# An antibody Fv against glucose-6-phosphate isomerase

The starting design was an antibody Fv modelled against glucose-6-phosphate isomerase, with its heavy-chain loops lying along a charged strand of the target and its light chain alongside. All structures and binding outcomes here were computed rather than measured.

Target sequence: MKKEYEKKTVRKLNDMKDRFKNTKGVRGNPLLYTVYINDFRTYETGLTVIEPGTINKEFYMTKGHRHKKPSREIYIPLSGKGKLLLQGAKAKLISMKKGEVYIIPKNQGHRLINTGNKRFEILTIYSKDTGHDYNFKFKKRVFK

Starting design: VH: QVQLQQSDAELVKPGASVKISCKASGYTFTILRYHWAKQKPEQGLEWIGYIYPGDGYTKYNEKFKGKATLTADKSSSTAYMQLNSLTSEDSAVYFCKRLYIGHWGQGTTLTVSS VL: DIQMTQSPASLSVSVGETVTITCRASENIDEELAWYQQKQGKSPQLLVYAASSLEDGVPSRFSGSGSGTQYSLKINSLQSEDFGSYYCQHYKTSVLTFGGGTRLEIK

Co-folded model of the target and the binder:
Amino acid sequence: MKKEYEKKTVRKLNDMKDRFKNTKGVRGNPLLYTVYINDFRTYETGLTVIEPGTINKEFYMTKGHRHKKPSREIYIPLSGKGKLLLQGAKAKLISMKKGEVYIIPKNQGHRLINTGNKRFEILTIYSKDTGHDYNFKFKKRVFK
Amino acid sequence: QVQLQQSDAELVKPGASVKISCKASGYTFTILRYHWAKQKPEQGLEWIGYIYPGDGYTKYNEKFKGKATLTADKSSSTAYMQLNSLTSEDSAVYFCKRLYIGHWGQGTTLTVSS
Amino acid sequence: DIQMTQSPASLSVSVGETVTITCRASENIDEELAWYQQKQGKSPQLLVYAASSLEDGVPSRFSGSGSGTQYSLKINSLQSEDFGSYYCQHYKTSVLTFGGGTRLEIK
């Protein structure tokens, strides 16, 4: 089924090598995930599609970030299997359930991880103009 | 699967108005934006504005306020651009495009000639 | 509004050469940049999105790069079908703006 979107973001391994513990021996530049974005003026929606796979046993994941301005996001997994990593003072790893609604707390780092063998698809809803702090460091990793 | 079909070339006199159409097929017409751009011969592309057909919201490049009026007809899945008070400076190819990137209509050539 | 400054305005090159076209944005656009090819009398065709991702069906001799405010389109081993005009476009905001264009002529 064709996805309608205004723009999309693509992340391949070379875009985020520094986020994996070990990239030694990995050949090529595999696609890790795509985000299909629609702009509804005040809010955006992102359909995040994370490919299945690992980089030296570490599961494919989103680049991960914290917002530069405090905001909440809504995450709704649509298909596949994966986890939500949230980090404030401590890291918390949540096994997500299809169709459940997850509220991303303000000022927490957040990252999606595909722990399954097929695409992990998550609908995200967030306010525009919140910015992304990609320099934020996560304290926990997820290995196969 | 998706096409944007624009209306045919127009030859019009100065002072007239023209309405250019952009028919969309294969989309949910009311959800996303349709943009319009102007390209004069041997010049670059200039953004005119967009319409959000779901609620009729429009946003214009300040240069085109009063010149262009964007509308949409949900029943026919067609976006329109009306250009008023035409002068030779309005002679150009006009494109509609869906979304922020990609998918352009074929263009409509407007010639304003006395 | 975000202004896009594209250079060079025109370029005459021979088949087989490598060319680079640049765009500078007036502010950070977070890699939300597209490159288009436009043949005379045709609509623009998407080559690159997200600064460095090739659209399906685009030959691998095309590559995009850049971040922040500085972006480039590179064409390796230029072919005769590559002549035409090239434009960058940001899509950081809903107010889309384009570079001034680069006319690529085959010598």
């Amino acid at each position: 089924m064709k996805k309608e979107y205004e723009k999309k973001t693509v992340r391949k391994l070379n875009d985020m090598k520094d986020r994996f513990k070990n990239t030694k021996g990995v050949r090529g530049n595999p696609l890790l995930y795509t985000v299909y974005i629609n702009d509804f003026r005040t809010y955006e929606t992102g359909l995040t599609v994370i490919e299945p796979g690992t980089i030296n046993k570490e599961f494919y994941m989103t680049k991960g970030h914290r917002h530069k301005k405090p905001s909440r996001e809504i995450y709704i997994p649509l298909s596949g299997k994966g986890k939500l990593l949230l980090q404030g003072a401590k890291a918390k790893l949540i096994s997500m359930k299809k169709g459940e609604v997850y509220i991303i707390p303000k000022n927490q780092g957040h990252r999606l991880i595909n722990t399954g063998n097929k695409r992990f698809e998550i609908l995200t809803i967030y306010s525009k103009d919140t910015g992304h702090d990609y320099n934020f460091k996560f304290k926990k990793r997820v290995f196969k | 699967q998706v096409q944007l079909q624009q209306s045919d070339a127009e030859l019009v006199k100065p002072g007239a108005s023209v309405k250019i159409s952009c028919k969309a097929s294969g989309y949910t017409f009311t959800i996303l934006r349709y943009h319009w751009a102007k390209q004069k011969p041997e010049q670059g592309l200039e953004w005119i504005g967009y319409i959000y057909p779901g609620d009729g919201y429009t946003k214009y490049n300040e240069k085109f306020k009063g010149k262009a009026t964007l509308t949409a007809d949900k029943s026919s899945s067609t976006a329109y651009m009306q250009l008023n008070s035409l002068t030779s400076e309005d002679s150009a190819v006009y494109f509609c495009k869906r979304l922020y990137i990609g998918h352009w209509g074929q263009g409509t050539t407007l010639t304003v000639s006395s | 509004d975000i202004q896009m400054t594209q250079s060079p305005a025109s370029l005459s090159v021979s088949v087989g050469e490598t060319v680079t076209i640049t765009c500078r944005a007036s502010e950070n656009i977070d890699e939300e940049l597209a490159w288009y090819q436009q043949k005379q009398g045709k609509s623009p065709q998407l080559l690159v999105y997200a600064a460095s991702s090739l659209e399906d069906g685009v030959p691998s001799r095309f590559s995009g790069s850049g971040s922040g405010t500085q972006y480039s389109l590179k064409i390796n081993s230029l072919q005769s079908e590559d002549f035409g005009s090239y434009y960058c476009q940001h899509y950081k905001t809903s107010v889309l703006t384009f570079g001034g264009g680069t006319r690529l002529e085959i010598k």

Numbering runs sequentially along each chain rather than following an antibody scheme. Heavy L32, R33, L99 and Y100 surrounded target E6, while heavy D55 and Y57 met target R41 on a nearby loop. Light E32 and Y91 contacted target K7, and light Y49 covered target K8 and V10.

Each candidate was built from the reference, the best design so far, and compared with it.

## The rim and CDR-H1

The first candidate combined heavy H103Y and light S94G, at positions that grazed target K2 and D39, respectively. In simulations, it was predicted to bind about as favorably as the reference and was not kept. Both new residues stayed marginal, and contacts gained elsewhere may have offset those lost.

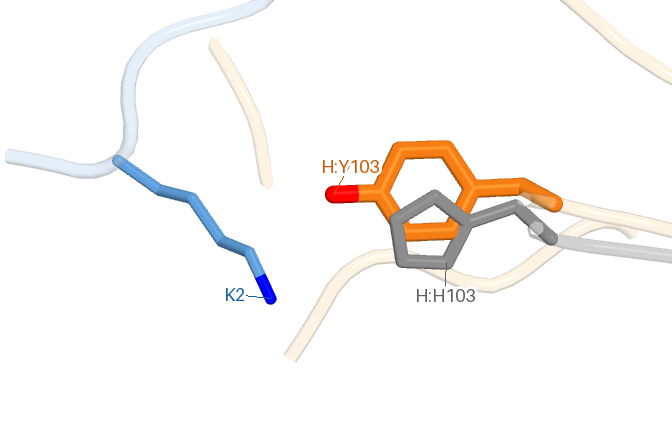
Heavy H103Y beside target K2, with the old side chain gray, the new one orange and target residues blue. Dashes in these pictures mark polar contacts in a single prediction; the text counts only contacts that most of the models share.

Next came heavy L32Y, R33Y and Y57T. The leucine had packed against target E4, Y5, E6 and N38, the arginine had formed salt bridges with target E6 and D39, and the tyrosine had rested on target R41. This candidate was predicted to be a far weaker binder. It had no reliable pose, so crowding by the new rings is only one possible cause.

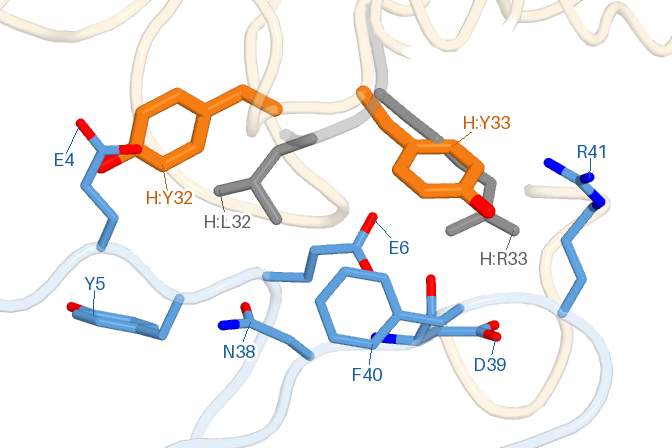
Heavy R33Y and L32Y, laid onto the earlier pose, near target E4, Y5, E6 and D39.

Heavy R33F and Y100F were joined by light S53N, at a position skimming target V10. Besides the arginine's salt bridges, this changed a tyrosine that packed on target E6 and K7 and hydrogen-bonded to target D39. Predicted binding fell sharply, and no dependable pose emerged. Phenylalanine side chains cannot hydrogen-bond, which may have left the target's acids short of partners.

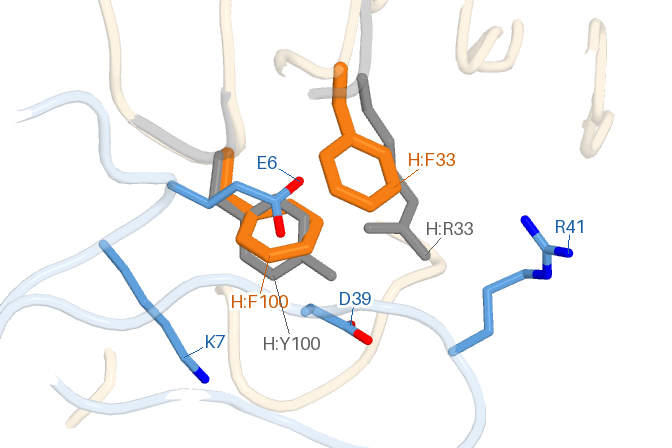
Heavy R33F and Y100F, laid onto the earlier pose, near target E6, K7 and D39.

## CDR-H3 and the target strand

Heavy L99G and Y100K replaced a leucine lying against target Y5 and E6 and the tyrosine bridging target E6 and D39. The computed affinity roughly equalled that of the reference, which stayed. The glycine scarcely reached target E6, while the lysine kept a backbone hydrogen bond to it but approached the like-charged target K7. Neither large original side chain appeared indispensable.

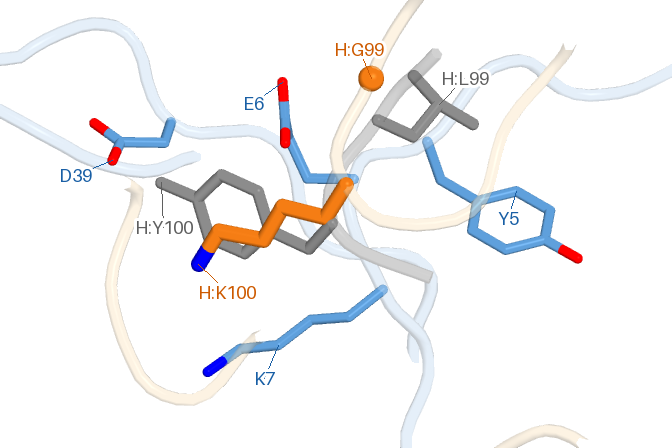
Heavy Y100K and L99G near target Y5, E6, K7 and D39.

Another candidate carried heavy T28L, R98P and Y100R. The threonine had brushed target E4, the original arginine had no steady target contact, and the tyrosine had lain on target E6 and K7. The modelled variant bound far less favorably, and its placement was uncertain. Proline may have distorted CDR-H3, though no swap was isolated.

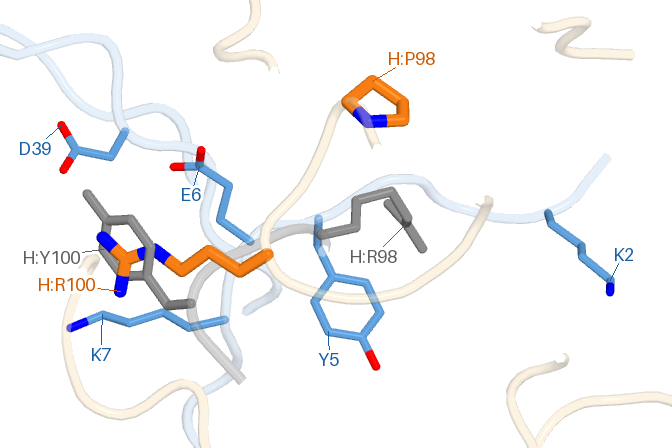
Heavy Y100R and R98P near target Y5, E6, K7 and D39.

Heavy T28Y, heavy L99Y and light Y91W enlarged residues that had met target E4, Y5 with E6, and K7, respectively. The result was expected to be much the weaker binder. No trustworthy pose was found, perhaps because the added bulk held the loops off the strand.

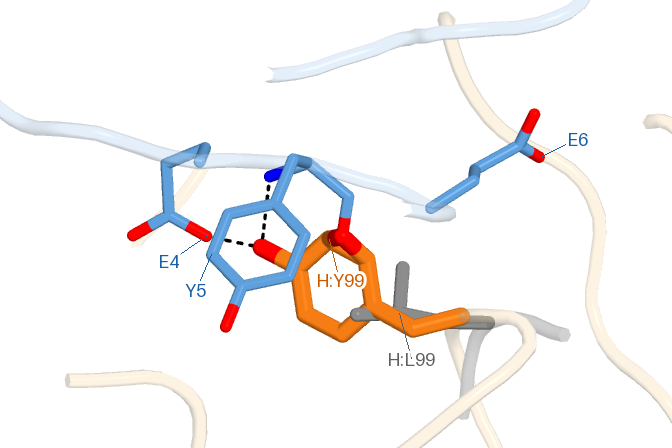
Heavy L99Y near target E4, Y5 and E6.

## CDR-H2 and the residues around target E6

Heavy Y50F changed a residue with no lasting target contact, and heavy Y57D removed the ring on target R41. With these swaps, predicted binding went down, and the pose was unresolved. Aspartate can pair with arginine, but it lacks the flat face on which arginine's guanidinium group can stack.

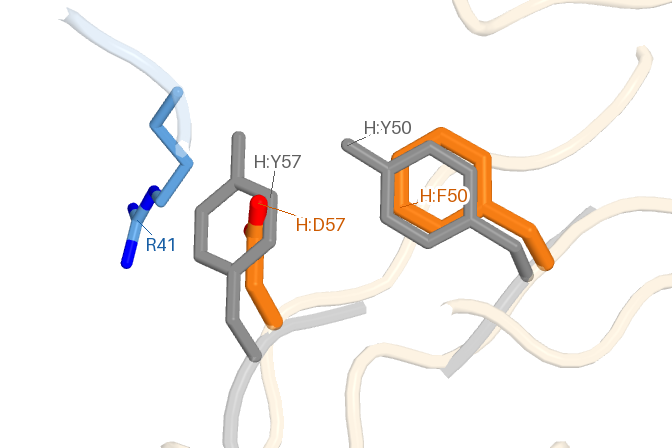
Heavy Y57D and Y50F near target R41.

Heavy R33H, L99A and Y100T shrank residues that all touched target E6, including the arginine salt-bridged to target E6 and D39. The predicted affinity far exceeded that of the reference, and this candidate took its place.

The salt bridges were gone, but heavy H33 and T100 hydrogen-bonded to target E6 through both side chain and backbone, and heavy A99 packed against it. Heavy I101 also gained a backbone-to-backbone hydrogen bond with that glutamate. Together, the smaller residues probably let the loops settle closer to the strand.

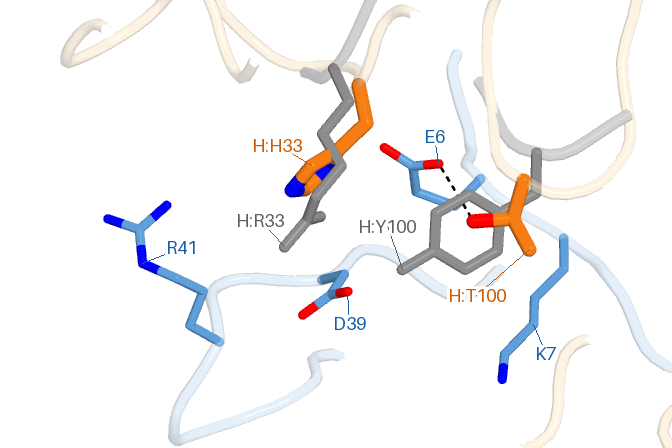
Heavy R33H and Y100T near target E6, K7 and D39.

Heavy H33R and A99G then replaced the histidine bonded to target E6 and the alanine packed beside it. In simulations, this variant was predicted to bind far less favorably than the new reference. Arginine restored the salt bridges to target E6 and D39, while glycine made only glancing contact. Charge pairing apparently did not make up for a close fit, although glycine had been tolerated in the earlier loop and the swaps cannot be separated.

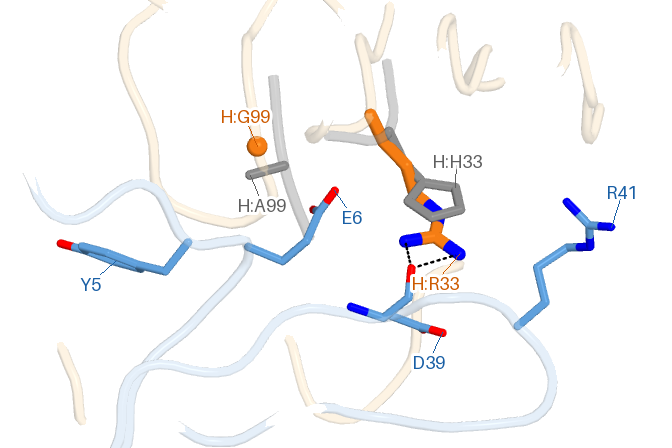
Heavy H33R and A99G near target Y5, E6 and D39.

Heavy L32K, Y57Q and A99I altered the residues packing on target E4 through E6, on R41 and on E6, respectively. This candidate was computed to be far weaker, with no settled pose. Branched isoleucine may have crowded the strand, or the other swaps may have cost packing.

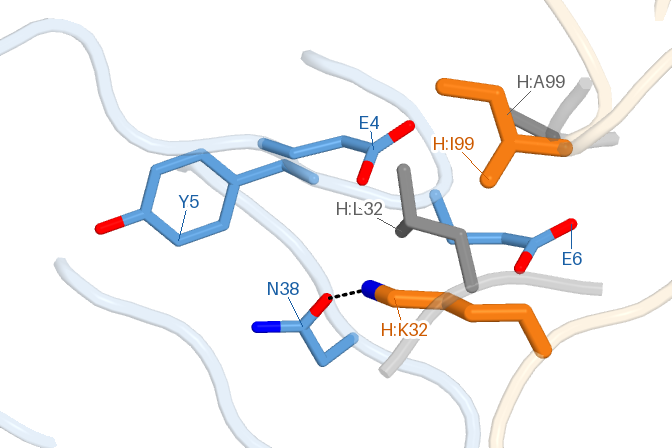
Heavy L32K and A99I near target E4, Y5 and E6.

## Heavy position 101 and the flanks

Heavy Y57W changed the ring on target R41, and heavy I101L changed a residue that packed on target K7 and shared a backbone hydrogen bond with target E6. Predicted binding stayed about level, and the reference stood. Both replacements preserved those contacts, as their similar chemistry would suggest, although heavy Y27 lost touch with target K2 and E4.

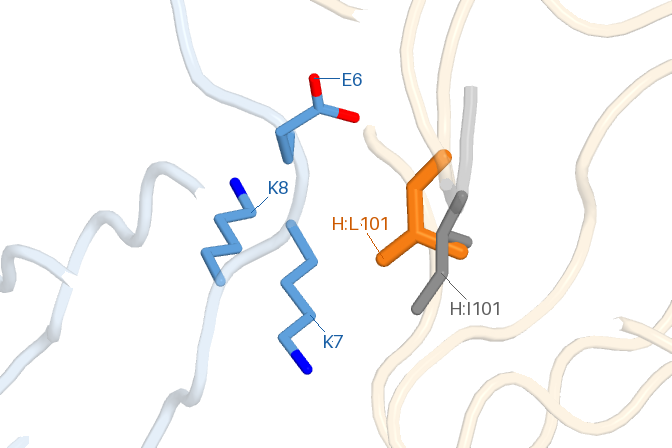
Heavy I101L near target E6, K7 and K8.

Heavy L32V, heavy I101V and light Y49S shortened side chains resting on target E4 through E6, on K7, and on K8 and V10, respectively. The modelled affinity trailed that of the reference. Heavy V32 reached only target E6, heavy V101 left target K7, and light S49 merely brushed target K8. The combined loss of packing was the likely cost.

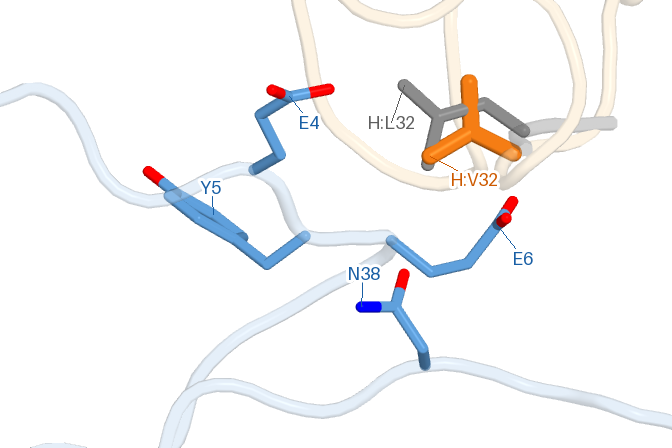
Heavy L32V near target E4, Y5 and E6.

Heavy I101T and light Y49F revisited the isoleucine on target K7 and the tyrosine over target K8 and V10. This variant was predicted to bind more favorably and became the reference. Threonine, like valine, gave up packing on target K7, but it added a hydrogen bond to the backbone of target E6. Phenylalanine kept the packing that serine had lost. The added bond plausibly helped, though neither swap was tested alone.

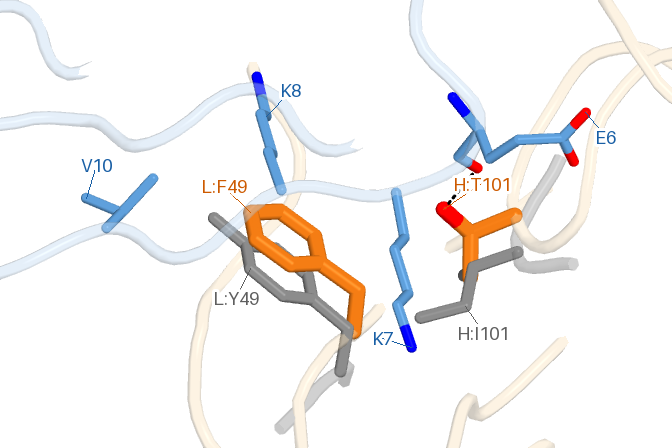
Heavy I101T and light Y49F near target E6, K7, K8 and V10.

Heavy Y57L and light E32G removed the ring against target R41 and the salt bridge to target K7. This candidate was predicted to be a much weaker binder and could not be placed reliably. Either loss might have loosened a flank of the interface.

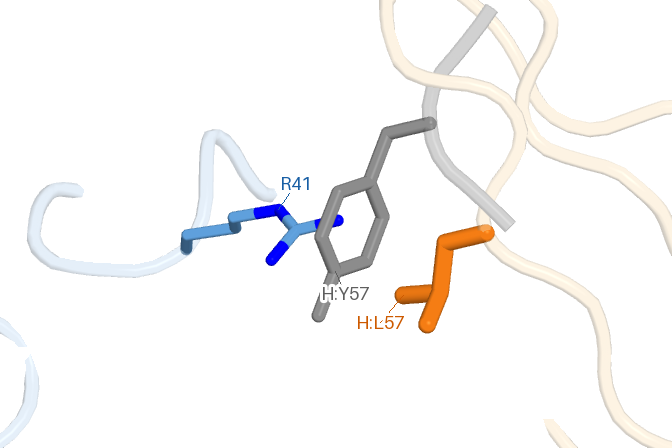
Heavy Y57L near target R41.

## What this target wants

The best design carried heavy R33H, L99A, Y100T and I101T with light Y49F. It had a confidently modelled interface and was predicted to bind far better than the start.

Final design: VH: QVQLQQSDAELVKPGASVKISCKASGYTFTILHYHWAKQKPEQGLEWIGYIYPGDGYTKYNEKFKGKATLTADKSSSTAYMQLNSLTSEDSAVYFCKRATTGHWGQGTTLTVSS VL: DIQMTQSPASLSVSVGETVTITCRASENIDEELAWYQQKQGKSPQLLVFAASSLEDGVPSRFSGSGSGTQYSLKINSLQSEDFGSYYCQHYKTSVLTFGGGTRLEIK

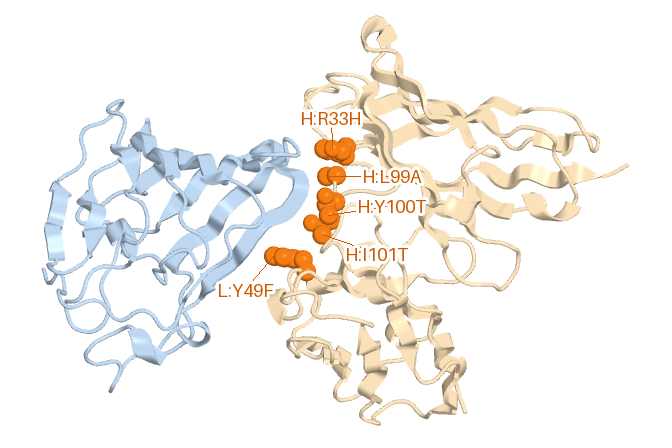
The final complex, with the target pale blue, the binder pale orange and side chains that differ from the start as orange spheres.

The predictions favor compact hydrogen-bonding residues around target E6: histidine at heavy 33 and threonines at heavy 100 and 101, with a small alanine at heavy 99. Beside them, heavy Y27, T28 and I31 meet target E4, and a leucine at heavy 32 packs on target Y5 and E6.

On the flanks, the favored designs kept an aromatic ring at heavy 57 and an acid at heavy 55 for target R41. They also kept an acid at light 32 and a tyrosine at light 91 for target K7, and a ring at light 49 over target K8 and V10.

Because swaps came in groups, the warnings are inferences. The predictions argue against large rings at heavy 32, 33 or 99, proline at heavy 98, stripping the flanking rings, and trading the close fit around target E6 for salt bridges.